Designing a minibinder against a YcgN family protein

The target is a bacterial YcgN family cysteine cluster protein.

Target sequence: MSRQQWESLCDGCGRCCLQKFHNGKTGKVTYTWVSCYLLDTQQCRCSDYENRTIRVPGCLVLTPSQIPRLRWLPRTCAYRRLSEGKGLESWHPLVSGDPQSVHRAGISVRGKAISEEYVHPEDVDFYAIGYRI

Starting binder sequence: QAFEIEPYGGVRYLQVFDRENGMWLYVRVEDLTEEEIEYLENSDLTEEEVIEYLYEAGVEEILMSPHPRRNQ

Computed backbone of the complex, before any changes:
């Protein structure tokens, strides 16, 4: 698989840009609506994709070898689904032919996320998502 | 040392980068015992060893973020 093909697997959902809690006793991961400050929450895209790893050192460039270790990836993420032997969802841009389908299907964080710039660290748990994503 | 303790909005957080997961981890200092903090500060641990210690200690609330946040 070429690098370009690999990168096209990203559906643009923005879920991986969300802050999350990990419970060290249970291993449970709980997502929040609080996003990386680089995410344009209205367009649901990184405002500086080319420099994201420089500006946000924790912003990974995903590789196939990493995917099995990244158990926090959202359940809808194409990288996770393919590593589990599953196919792409019908709303995935590579299936639908339309990059907006992830938003119309209600999968993306567009219009739902709030930038971490506006949220005090003590308040992040107030934004916890009450269902598994 | 492999971690930092920094205030965010008047609350002190231990922060450490998890290179394998590409995420910064934040733990409120108040969620750690004085013994745990002393051990971490005096043991000259690597990033990986700090992270392993936090999980072995069973910290229930670890905030994961792709970005280090400082008080702004």
């Amino acid at each position: 698989m070429s690098r370009q093909q690999w990168e096209s697997l990203c559906d643009g959902c923005g879920r991986c840009c969300l802050q999350k809690f990990h419970n060290g006793k249970t291993g449970k991961v709980t997502y929040t609506w609080v996003s990386c400050y680089l995410l344009d929450t209205q367009q649901c895209r990184c405002s500086d994709y080319e420099n994201r790893t420089i500006r946000v050192p924790g912003c990974l460039v995903l590789t196939p070898s990493q995917i099995p270790r990244l158990r926090w990836l959202p359940r809808t993420c194409a990288y996770r689904r393919l590593s589990e032997g599953k196919g792409l969802e019908s709303w995935h841009p590579l299936v639908s032919g339309d990059p907006q389908s992830v938003h119309r299907a209600g999968i993306s964080v567009r219009g739902k996320a709030i930038s971490e710039e506006y949220v005090h660290p003590e308040d992040v748990d107030f934004y916890a998502i009450g269902y598994r994503i | 040392q492999a971690f930092e303790i920094e205030p965010y909005g008047g609350v002190r957080y231990l922060q450490v980068f998890d290179r394998e997961n590409g995420m910064w981890l934040y733990v409120r200092v108040e969620d750690l015992t004085e013994e745990e903090i002393e051990y971490l500060e005096n043991s000259d641990l690597t990033e990986e060893e700090v992270i392993e210690y936090l999980y072995e200690a069973g910290v229930e609330e670890i905030l994961m973020s792709p970005h280090p946040r400082r008080n702004q």

Every structure and change in binding described here comes from prediction, not measurement.

1. The first trial makes the swap G22->T in the binder's third strand, where the glycine only grazes target G58 and L60. Predicted binding is about the same, so the starting design stays. The threonine remains at the fringe of those residues and of target Q66. Elsewhere, binder P66 gains contact with target V56, while binder E20 loses its salt bridge to target R69.

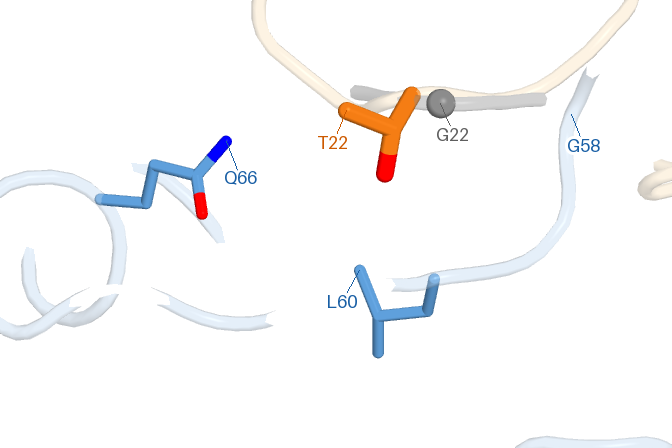
G22->T, with the old residue in gray, the new one in orange and target G58, L60 and Q66 in blue. Throughout, dashed lines are the polar contacts of just the one model drawn; the description keeps to bonds found in a majority of the models.

2. The swap E20->Y replaces the binder's loop glutamate that pairs with target R69. The variant is level with the starting design by the score and is set aside. The tyrosine rests against the same arginine, so aromatic packing may make up for the lost charge pair. The binder's own R69 also gains a hydrogen bond to target Q19.

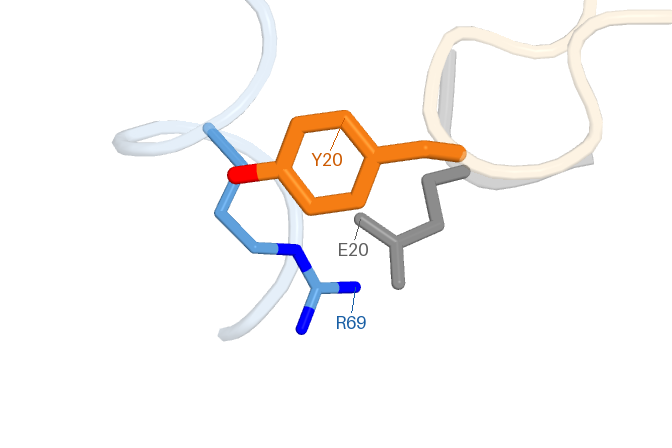
Binder swap E20->Y beside target R69.

3. This trial combines F17->Y and G58->A. Binder F17, in the second strand, lies against target G58, while the binder's own G58 sits in a loop that brushes target G24 and K25. The pair is predicted to boost binding and gives the best design so far. Y17 keeps the ring contact and adds a hydrogen bond to the backbone of target P57, and A58 meets target K25. An added hydroxyl and an added methyl each find a partner, so either could be responsible.

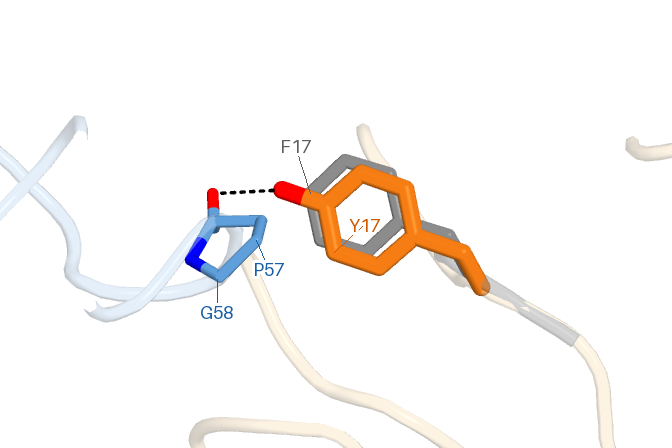
Binder swap F17->Y with target P57 and G58.

4. The swaps G9->K and A58->G alter a binder loop glycine that skims target H120 and the alanine against target K25. The variant is predicted to bind worse than the best design so far and is dropped. K9 contacts target P121 and hydrogen bonds through its backbone to target H120, but position 58 gives up its packing. Binder Y13 also loses its hydrogen bond to target E122, and binder R69 its salt bridge to target E116. These losses may outweigh the gains, though neither swap can be blamed alone.

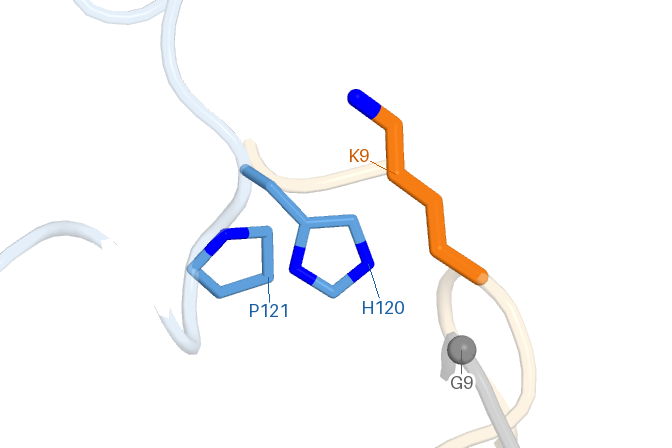
Binder swap G9->K with target H120 and P121.

5. Next come E60->Q and S65->Q. Binder E60 forms a salt bridge from its loop to target K25, and S65, in the binder's fourth strand, touches target Q19. Together the swaps are expected to reduce affinity sharply, and neither is kept. No reliable bound arrangement emerges, so there are no new contacts to inspect. Neutralizing E60 would remove a charge pair, and a longer side chain at 65 might crowd the strand.

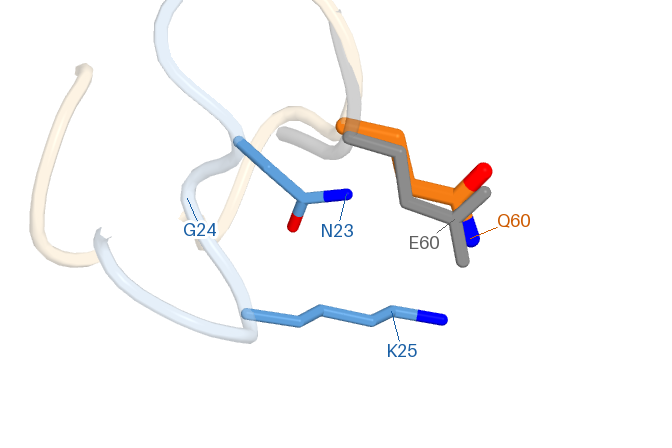
Binder swap E60->Q near target N23, G24 and K25.

6. The single swap E61->I changes a binder loop glutamate that leans on target F21. The result is far inferior by the score and is discarded. The binder can no longer be placed with confidence. A hydrophobic residue might seem a natural partner for phenylalanine, but isoleucine branches close to the backbone and may disturb the loop leading into the fourth strand.

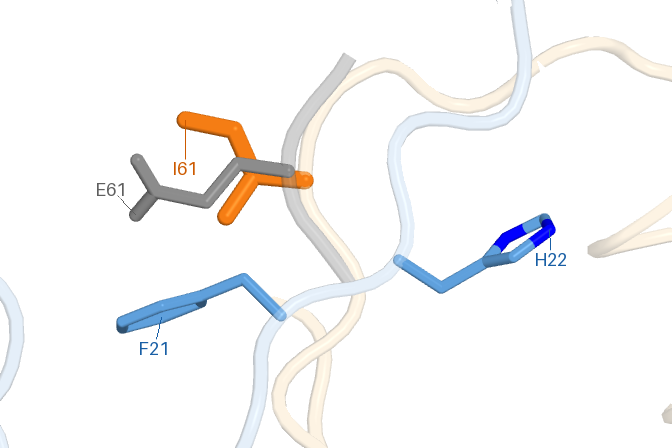
Binder swap E61->I beside target F21 and H22.

7. The swap I62->S falls in the binder's fourth strand, where I62 shares a backbone hydrogen bond with target H22. It is predicted to diminish binding greatly, so isoleucine stays. The modelled complex becomes uncertain. Serine has the same backbone groups, which suggests that the side chain matters indirectly, perhaps because isoleucine's bulk and preference for strands hold the backbone in position.

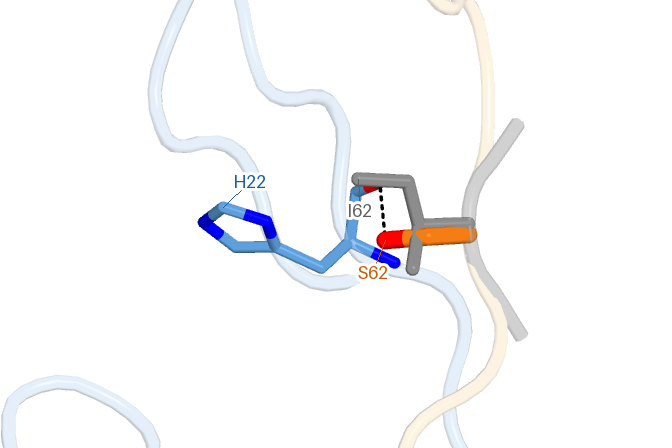
Binder swap I62->S next to target H22.

8. Along the same binder strand, M64->R replaces a methionine that pairs backbones with target K20 and nestles against K20 and W72. This variant is predicted to bind far worse and is not carried forward. It yields no trustworthy placement on the target. A plausible cause is that arginine brings a positive charge close to a lysine, in a spot previously filled by a flexible, nonpolar side chain.

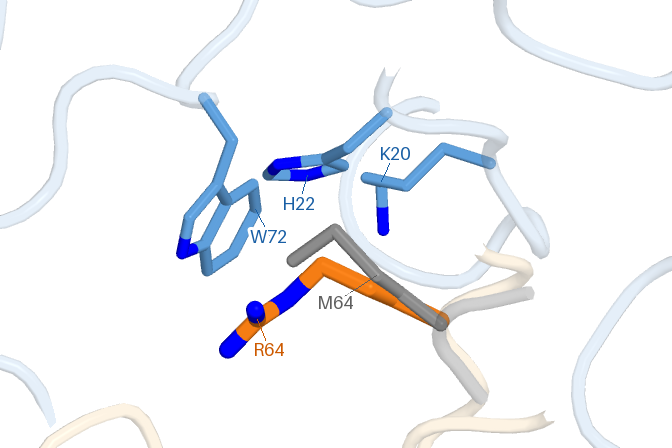
Binder swap M64->R among target K20, H22 and W72.

9. This trial joins Y8->F, A58->F and L63->Y, whose original binder residues contact target P121, K25 and F21, respectively. The combination is expected to reduce affinity severely and is rejected. With the binding geometry unresolved, the cause is open. Larger rings at 58 and 63 may not fit around the pairing strand, but loss of the hydroxyl at 8 cannot be ruled out.

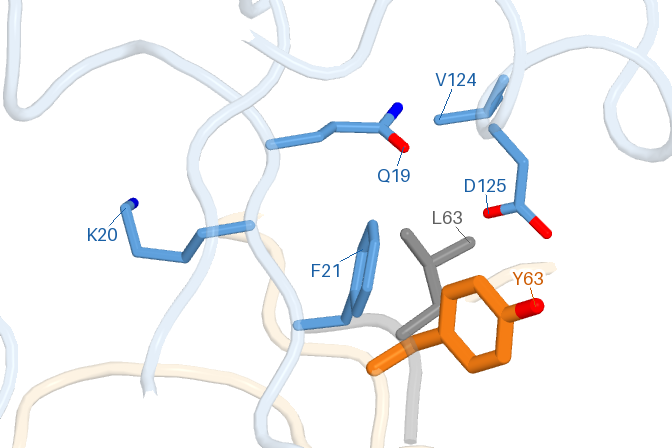
Binder swap L63->Y with target Q19, K20, F21, V124 and D125.

10. The swaps N21->V, A58->G and H67->S all lie in binder loops. N21 touches target W72, A58 touches target K25, and H67 lies against target C36, Y37, V56 and E116, hydrogen bonding to the last. Predicted binding is essentially unchanged, and the best design so far stands. V21 contacts target L70 and W72, with a backbone hydrogen bond to the latter, and S67 preserves the bond to target E116. Position 58 loses its packing and binder R69 its salt bridge, so gains and losses may cancel.

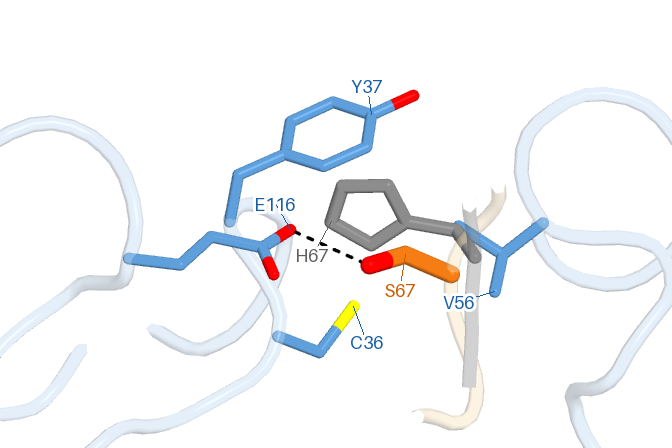
Binder swap H67->S with target C36, Y37, V56 and E116.

11. Here the binder receives E60->D, M64->F and P66->A. E60 pairs with target K25, M64 sits against target K20 and W72, and P66 makes a backbone hydrogen bond with target G58. The variant is far inferior by the score and is abandoned. No dependable complex is predicted. Aspartate shortens the reach toward the lysine, phenylalanine is less adaptable than methionine, and alanine frees a backbone that proline restrains; any of these could contribute.

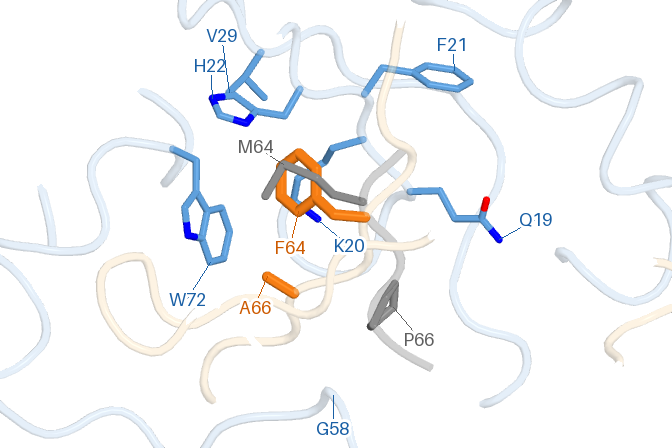
Binder swaps M64->F and P66->A near target Q19, K20, H22, G58 and W72.

12. The swaps I62->T and M64->I change the binder residues whose backbones pair with target H22 and K20. They are predicted to diminish binding steeply and are not retained. The binder's position on the target becomes doubtful. Both replacements generally suit strands, so strand preference alone seems insufficient: nonpolar bulk at 62, a long unbranched chain at 64, or both may be needed.

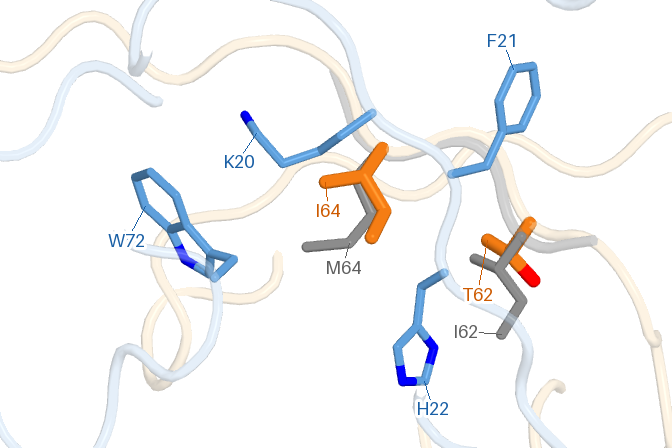
Binder swaps I62->T and M64->I with target K20, F21, H22 and W72.

13. Now H67->S is made alone, replacing the binder histidine that contacts target C36, Y37, V56 and E116. The swap is expected to enhance affinity, and the variant becomes the best design so far. Serine keeps the hydrogen bond to target E116 while shedding the ring's packing, and neighboring binder P68 settles against target P57. A smaller polar residue may let this loop sit more comfortably. By inference, the other swaps in trial 10 together masked this benefit.

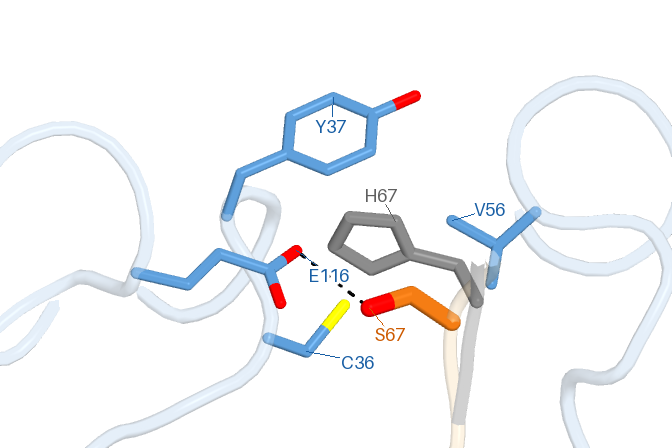
Binder swap H67->S beside target C36, Y37, V56 and E116.

14. The swap N21->Q lengthens a binder loop residue that rests on target W72 and bonds to it through the backbone. Expected affinity stays about the same, so the swap is not adopted here. Glutamine retains those interactions, hydrogen bonds to the backbones of target R69 and R71, and lies along target L70 and R71. Binder W24 also meets target P57. These richer contacts do not explain the flat result.

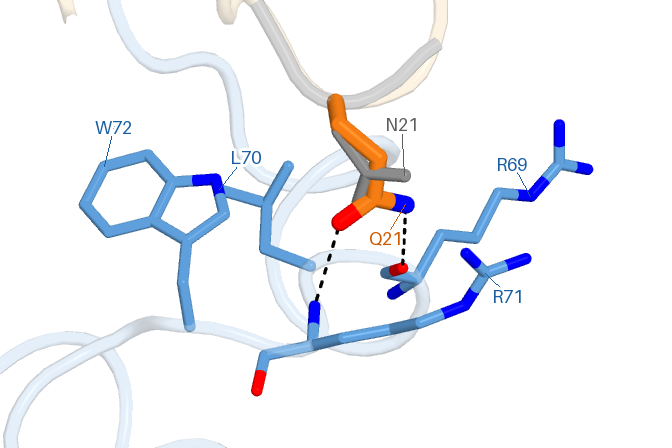
Binder swap N21->Q with target R69, L70, R71 and W72.

15. This trial makes G9->T, A58->Y and E61->W. In the best design so far, binder G9 grazes target H120, A58 now only skims target G24 and K25, and E61 contacts target F21. The variant is predicted to bind much worse and is dropped. W61 spreads over target F21, H22, N23 and K28, but T9 hardly reaches target P121 and Y58 finds no stable partner. Binder V59 loses its backbone bond to target G24, E60 its packing against target K25, and Y13 its bond to target E122. The large rings may displace the loop spanning 58 to 61.

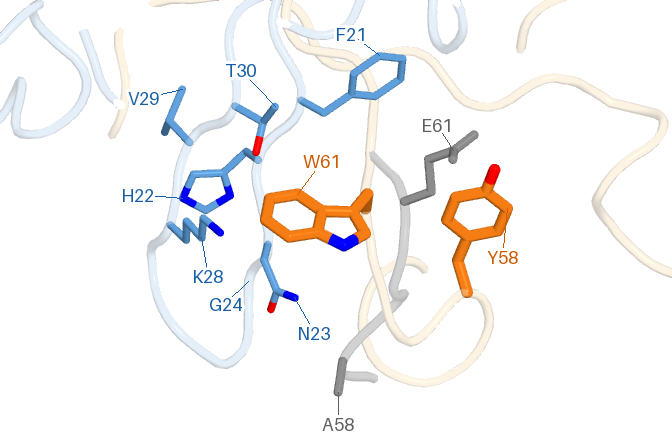
Binder swaps E61->W and A58->Y near target F21, H22, N23, G24 and K28.

16. The swaps G9->K, N21->Q and V59->I come together. Binder G9 lies at the edge of target H120, N21 rests on target W72, and V59 pairs backbones with target G24. The combination is superior by the score and is kept. K9 lies against target H120 and P121, Q21 repeats its contacts from trial 14, and I59 preserves the backbone bond. Binder W24, L63 and P66 gain packing on target P57, Q19 and L18, respectively, while binder Y13 and R28 lose their polar links to target E122. Broader packing may outweigh those losses, but no single swap can be credited.

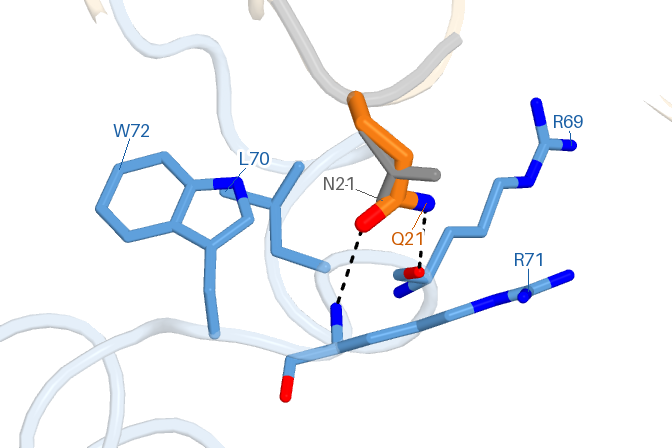
Binder swap N21->Q alongside target R69, L70, R71 and W72.

The overall best design comes from trial 16 and carries G9->K, F17->Y, N21->Q, G58->A, V59->I and H67->S. It is predicted to bind far better than the start, and its interface is modelled with confidence.

Final binder sequence: QAFEIEPYKGVRYLQVYDREQGMWLYVRVEDLTEEEIEYLENSDLTEEEVIEYLYEAAIEEILMSPSPRRNQ

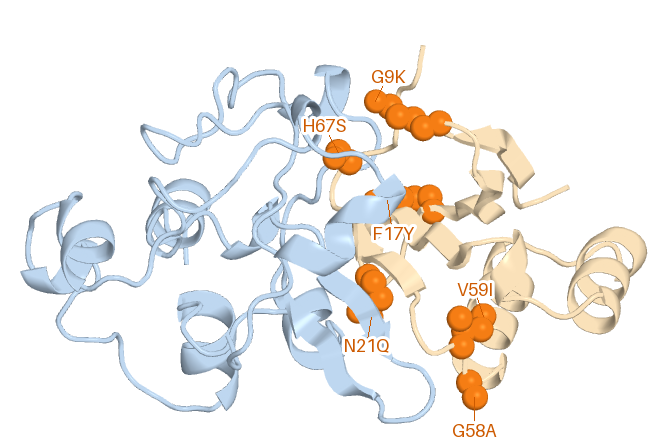
The final complex, with the target pale blue, the binder pale orange and side chains that differ from the start as orange spheres.

Against this target, the predictions favor a binder whose residues 59, 62 and 64 pair backbones with target G24, H22 and K20. They favor isoleucine at 62, flexible nonpolar methionine at 64 against target W72, and glutamate at 61 beside target F21, despite the like charge of nearby target D125. Glutamate at 60 for target K25, leucine at 63, serine at 65 and proline at 66 also appear worth keeping, although they were changed only in combinations.

Around this core, the predictions favor a small hydrogen bonding residue at binder position 67, facing target E116. With less certainty about each one's share, they support tyrosine at 17 against target G58, glutamine at 21 reaching target R69 to W72, lysine at 9 along target H120 and P121, alanine at 58 and isoleucine at 59. They argue against large rings at 58, also tried only in combinations, and above all against disturbing binder positions 60 to 66: every trial that alters this stretch is predicted to bind far worse.